# Mutating a minibinder against a bacterial aminomethyltransferase

The starting design was a 69-residue minibinder that rested two helices against a bacterial aminomethyltransferase.

Target: MMELKKTPLNQIHKDLGARMVPFAGWEMPVQYTGVIDEHTTVRAKVGLFDVSHMGEIFIAGQKALDAVQMLTTNDASKLTDGQVQYTLLCYHNGGIVDDVTLYRFNAQRFMLCVNASNTEKDFEWIKSNAGNIAKVENLSEEFAQIAIQGPLSANCLQDLCKDVDLSSIGYYHFKTGLIEGMDAVISRTGYTGEDGFEIYIPPEMALPVWNKILDLGKPYGIKPIGLGARDTLRLEMGYLLYGNELSKDTTPLEAGLERFIDLKKNDFIGKKSLEYQIKTGIKKRLIGFEMIEHGIGRSNNRILAGDKCIGNVTSGTMSPSLGRPIGMGYVESDFSNAGREIGVEIRNRIVKGRIVKKRFYPGGSTCK

Starting binder: RLDELNDDLDEAYEKYFKSAEKGRKLLERDGYEPENWSEETKETIEKVKRDISELNVRIFRFFEYLDSQ

Modelled complex:
């Protein structure tokens, strides 16, 4: 087996007693105090995440906006300087290359924050499609990324970035500022449904910044948060994960992401295929479900309506906030209505569940 | 390797289910306010938290294994 990659914070996770696991080719903390404790700390207070395994890809030049508009499904021309946008990269056939966040520094300089498992694929895909009109750089090794998430996030972070008033950063906006004397990107974004920030800093600053946020956050009950709670937090919000809900074999239309597709823009890679799919019908749809009987849905478990297999599970977990098993999966479009009773085939048993809205947790402190 | 991960997940779920069922019965007896809980109820609820956390770790590892294939 190839050696796992390590973030700049790898040793501090071990020193904090984290249980370490492989994830996307990285050695990452899955938990410290426990998934439930960490999850509830984020929902009620504030948690600190190492997400330095994510990728950062820059697109720059006089035609950078044109390149981004061709590469992505959303309308990047709506962005202003300091704004962030959720968008997708699609193949010509409409299948998803990756789901990403797009940062506009100015009209000639954009950054994509990309999923850890997809960084090299996304870089090569972007460069092959736009490298002739824009400068494309994979700068992932130039950044560590730390997320601070929960209703008390600004309290923990404000004193570390005194030249930036965090209250001036809108949801899905960012500012640059100084953290420990070094340039940082401070973004009001997250993957939890809670208020919070994602900061991008030089890798050599990762450890001192991590330790300082834990120290400043002590009065607010801050805890380090592993990948286990990151998954339960995102799933409760119905947030999608590449490799689970999203893949080259699914389209954004099938995944219910149509609000992030602007078919009115001139052209983009995958547009014709997505238009054709709208015209001819979307045959499978991503749904959320909760279990009525006891059982955890697992990837590729069959979903049944009566005796008929109608689809497969893509994600499942035990929801800490709801206290019951929840999941997501694709089903035939005709069987996708909320309220429908379903069966989930787990090993040799059919376990009763029900289709519900994918936003399982109604709360969250996201500032709007 | 998939069978081993499924067995591990099933084991964690059975542990959680047993402790959660005991916890549910104790909460029916003692009520849902923590200040009214017996030591047995407090210990059982802490065990439920550990069992569900282990379950969630094994779920996470199961999905990571499949994504890496």

Helix 1 followed the target loop around His294 to Arg298 and formed salt bridges with target Arg298 and Arg347. Helix 2 covered a more hydrophobic surface that included target Phe23, Val30, Ile36 and Met318. Nothing here was measured: the structures and the effect of every mutation were computed.

## Trial 1: leucine in place of Asn6

Binder Asn6, on helix 1, hydrogen-bonded to target Arg298 and lay against Arg347. In the model, leucine appeared to leave the design worse at binding. No reliable pose emerged, but leucine's side chain cannot hydrogen-bond and probably suited the two arginines poorly.

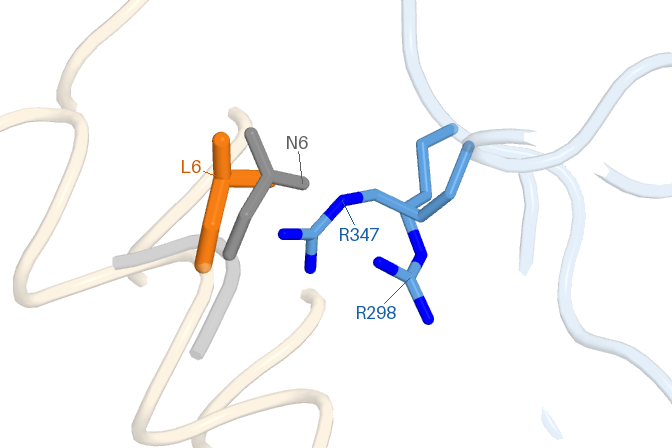
Leucine (orange) in place of Asn6 (gray), overlaid on the earlier pose, with target Arg298 and Arg347 (blue). In every panel, a dashed line is a polar contact in that particular model; the text counts only contacts that most of the models share.

## Trial 2: glutamine in place of Glu54

Binder Glu54, on helix 2, formed a salt bridge with target Arg19. Glutamine weakened predicted binding, and the binder could not be placed with confidence. Since glutamine keeps roughly the same shape, the missing charge was the likely cause.

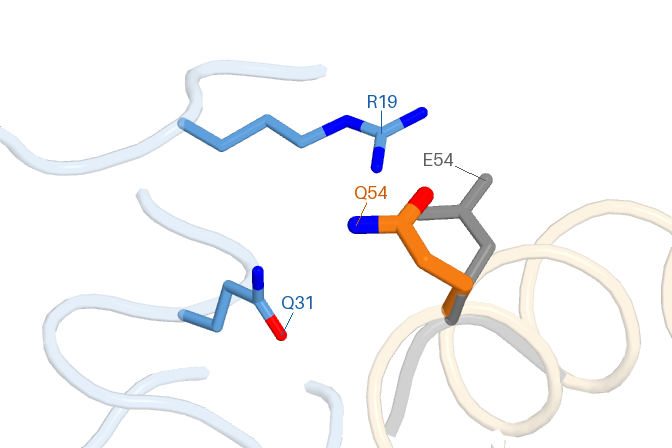
Glutamine in place of Glu54, overlaid on the earlier pose, with target Arg19 and Gln31.

## Trial 3: leucine in place of Ser53

On helix 2, binder Ser53 touched target Gly34 and Val35 and hydrogen-bonded to the backbone of Val35 and Ile36. With leucine, predicted binding ranked below the current lead's. The pose was uncertain, but such a close approach to the backbone plausibly needed a small, polar side chain.

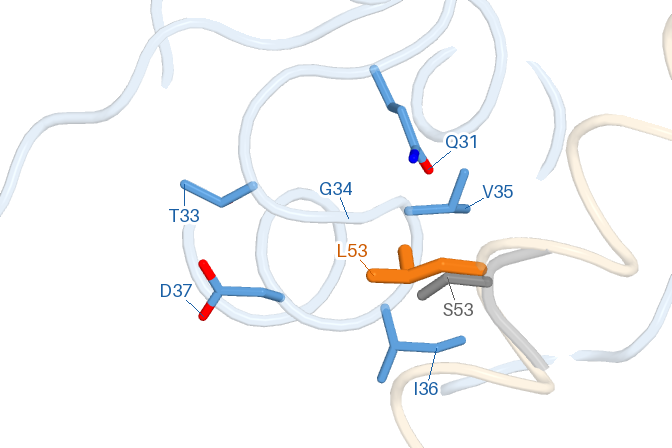
Leucine in place of Ser53, overlaid on the earlier pose, with target Gly34, Val35 and Ile36.

## Trial 4: arginine in place of Glu54

This mutation reversed the charge paired with target Arg19. The computed outcome was a binder likely looser than the current lead, with no dependable pose. Repulsion may have contributed, though the glutamine result suggested that losing the acid was enough.

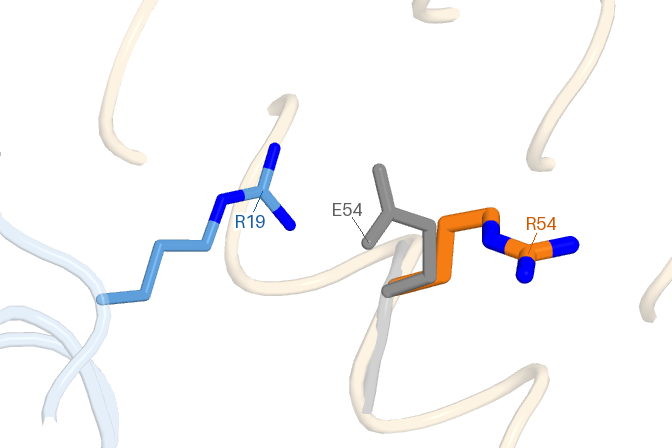
Arginine in place of Glu54, overlaid on the earlier pose, with target Arg19.

## Trial 5: aspartate in place of Asn6

Here the binder amide beside target Arg298 and Arg347 became an acid. The prediction was that this variant might well bind as tightly as the current lead, which stayed.

Aspartate made a salt bridge with target Arg298 and backbone hydrogen bonds with both arginines, while binder Leu55 lost touch with target Ile296. Read alongside leucine, this suggested that polarity mattered more than charge here.

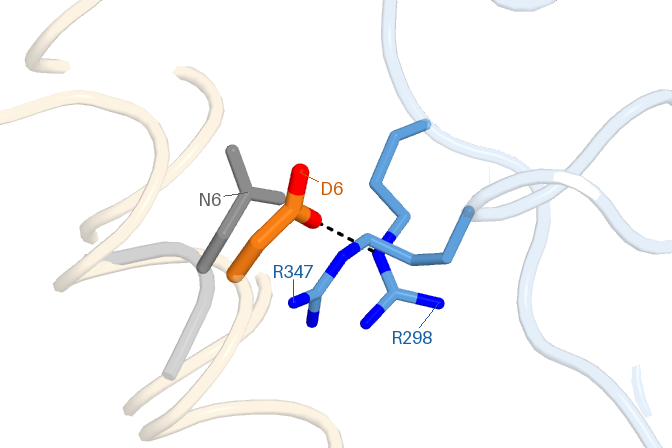
Aspartate in place of Asn6, with target Arg298 and Arg347.

## Trial 6: valine in place of Phe60

Binder Phe60, on helix 2, nestled among target Phe23, Val30 and Leu227. In the model, valine appeared to make a poorer binder. Its placement was unresolved, but valine was probably too short to fill the hydrophobic space the ring had occupied.

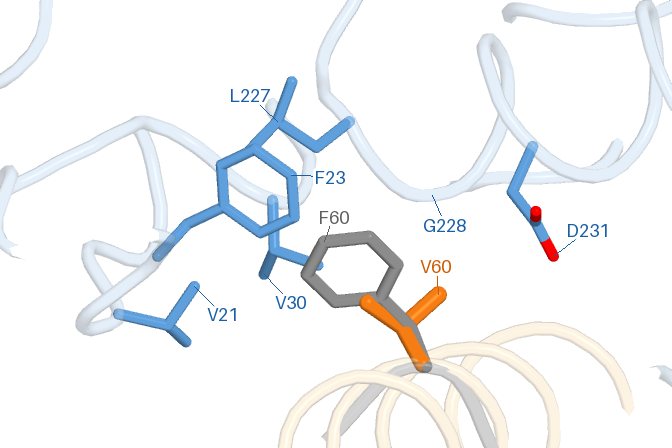
Valine in place of Phe60, overlaid on the earlier pose, with target Phe23, Val30 and Leu227.

## Trial 7: proline in place of Leu9

Binder Leu9 leaned on target Arg298 from helix 1. Proline reduced predicted binding and gave no trustworthy pose. It lacks the backbone NH needed for helical hydrogen bonding, so it may have distorted the helix.

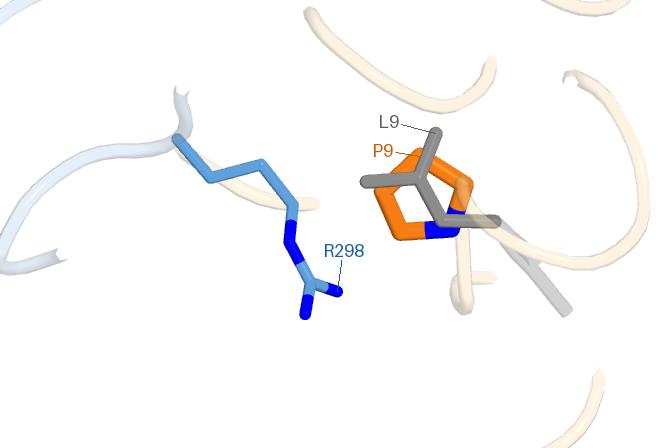
Proline in place of Leu9, with target Arg298.

## Trial 8: arginine in place of Asp67

Binder Asp67, near the end of helix 2, touched target Gly243. With arginine, the design ranked far above the current lead in predicted binding and replaced it.

Arg67 kept that contact and added a hydrogen bond to target Asn244. Elsewhere, binder Tyr13 gained a hydrogen bond to target His294 and contact with Met318, while binder Leu55 left target Ile296. Arginine's longer reach probably helped, although removing the negative charge may also have mattered.

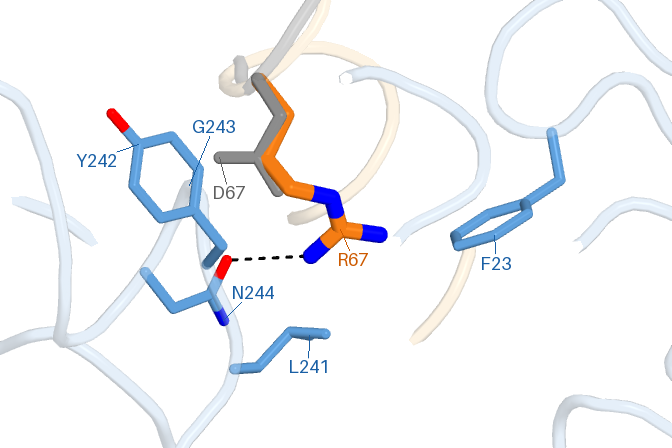
Arginine in place of Asp67, with target Tyr242, Gly243 and Asn244.

## Trial 9: tyrosine in place of Glu64

Binder Glu64, on helix 2, lay against target Phe23 and hydrogen-bonded to the backbone of Ala24. The variant was computed to bind far more loosely than the current lead.

Tyrosine sat on target Val21 and Pro22 instead, and the pose shifted. New contacts formed, including binder Phe60 with target Arg19, but binder Leu9 and Asp10 both lost hold of target Arg298. The glutamate's hydrogen bond may have helped keep the whole binder in register.

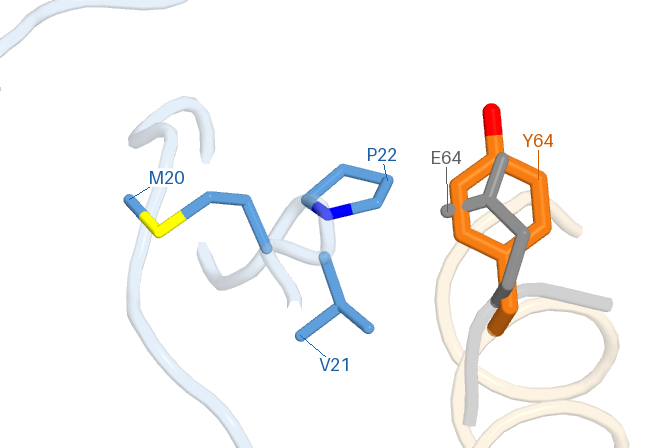
Tyrosine in place of Glu64, with the old binder overlaid on the new pose beside target Met20, Val21 and Pro22.

## Trial 10: valine in place of Leu9

In the current lead, Leu9 contacted target Ile296 and Arg298. The model suggested that the valine variant might well bind more tightly, and it was carried forward.

Valine touched only target Arg298. Binder Asn6 gained a backbone hydrogen bond with that arginine, while binder Tyr13 lost its bond to target His294. A smaller side chain perhaps let helix 1 settle against the loop without the distortion expected from proline.

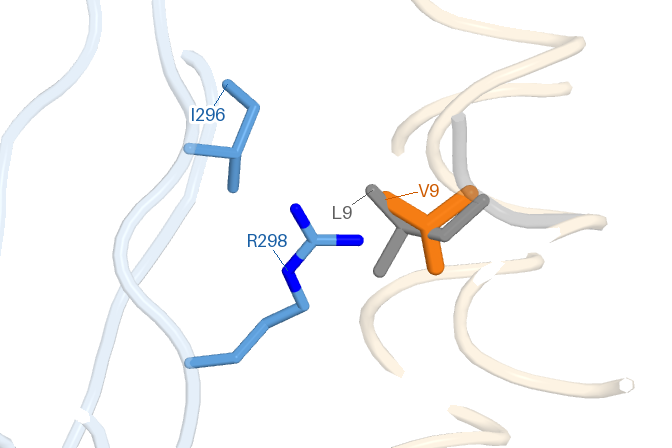
Valine in place of Leu9, with target Ile296 and Arg298.

## Trial 11: leucine in place of Ile52

Binder Ile52, on helix 2, rested on target Ile36 and Met318. Leucine appeared to leave modelled binding no better or worse, so isoleucine stayed. Leucine kept both partners, though binder Tyr13 lost contact with target Met318. The patch seemed to accept either isomer.

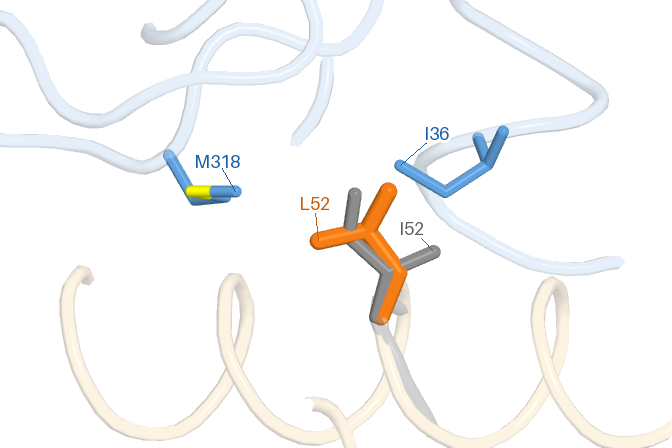
Leucine in place of Ile52, with target Ile36 and Met318.

## Trial 12: valine in place of Leu66

Binder Leu66, late in helix 2, touched target Ser299. Valine improved predicted binding and joined the current lead. It kept the contact, and binder Phe62 now reached the same serine, possibly because the shorter neighbour allowed a closer fit.

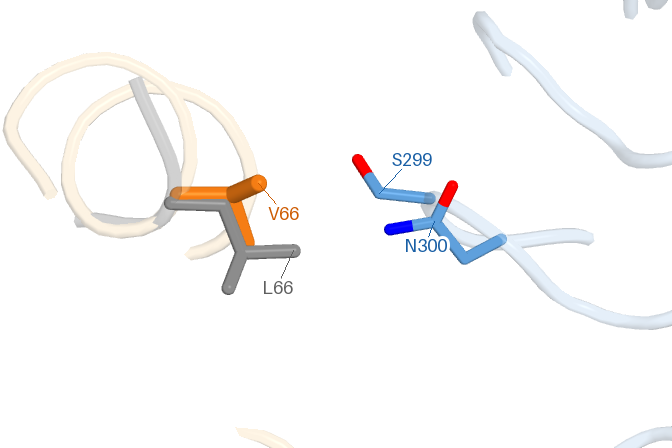
Valine in place of Leu66, with target Ser299 and Asn300.

## Trial 13: glutamate in place of Asp3

Binder Asp3, early in helix 1, only grazed target Arg347. With glutamate, predicted binding ranked alongside the current lead's, and the mutation was not kept. The longer acid formed a salt bridge with that arginine, perhaps adding little because binder Asp7 and Asp10 already paired with it.

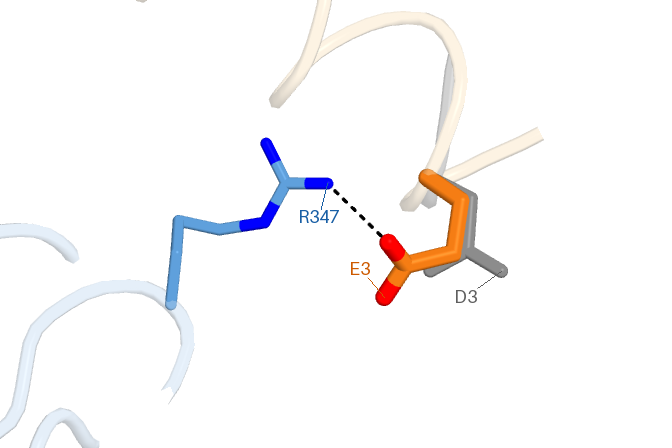
Glutamate in place of Asp3, with target Arg347.

## Trial 14: leucine in place of Ile52, with Val66 present

The mutation facing target Ile36 and Met318 was repeated on the updated binder. Computed binding came out on par with the current lead, which was retained. Both contacts persisted, again suggesting that similar hydrophobic bulk sufficed.

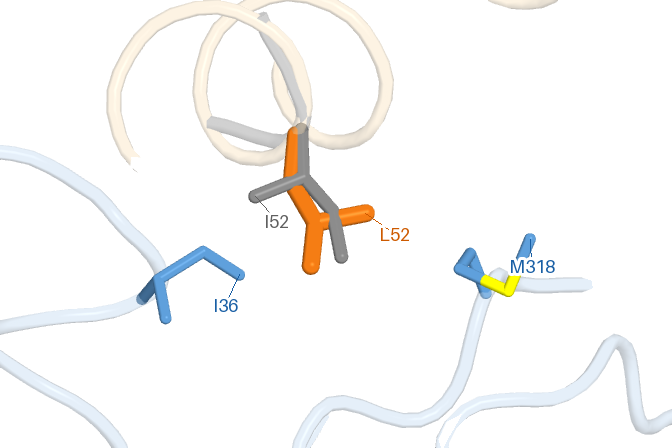
Leucine in place of Ile52, beside target Ile36 and Met318.

## Trial 15: histidine in place of Phe62

Binder Phe62, on helix 2, lay against target Arg298 and Ser299. The histidine variant was expected to bind about as tightly as the current lead and was not adopted. Histidine still touched target Arg298 and hydrogen-bonded to the Ser299 backbone, but binder Asn6 lost a hydrogen bond to that arginine. The changes may have cancelled.

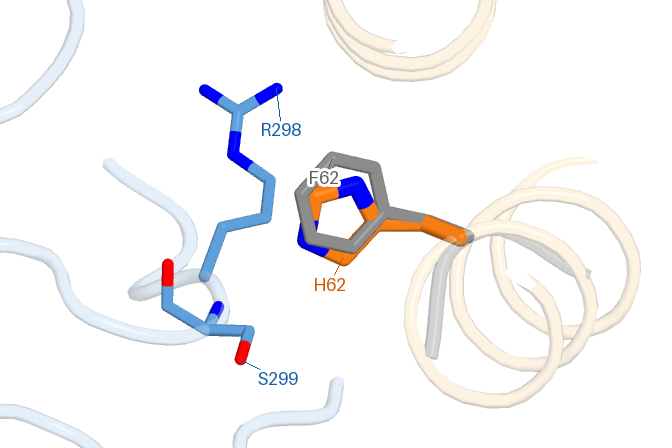
Histidine in place of Phe62, with target Arg298 and Ser299.

## The resulting design and the target's preferences

The best design carried arginine in place of Asp67, valine in place of Leu9 and valine in place of Leu66. Its predicted binding ranked far above the start's, with a confidently modelled interface.

Final binder: RLDELNDDVDEAYEKYFKSAEKGRKLLERDGYEPENWSEETKETIEKVKRDISELNVRIFRFFEYVRSQ

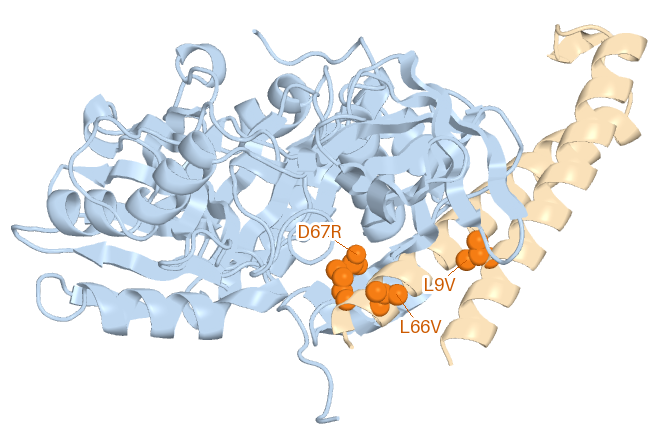
The final complex, with the target pale blue, the binder pale orange and side chains that differ from the start as orange spheres.

On binder helix 1, the predictions favored a small polar residue at position 6 and valine at 9, beside target Arg298. Binder Asp7 and Asp10 supplied salt bridges, and Tyr13, Asn56, Ile59 and Phe63 also lined the interface, though none of these was varied.

On helix 2, they favored a small hydrogen-bonding residue at 53, acids at 54 and 64, a large hydrophobic ring at 60, compact valine at 66 and, above all the other gains, arginine at 67 reaching target Asn244. Position 52 accepted isoleucine or leucine, and 62 phenylalanine or histidine.

Extra salt bridges from positions 3 and 6 brought no predicted benefit. The predictions argued against leucine at 6 or 53, proline at 9, losing the acid at 54, shrinking the side chain at 60 and, especially, tyrosine at 64.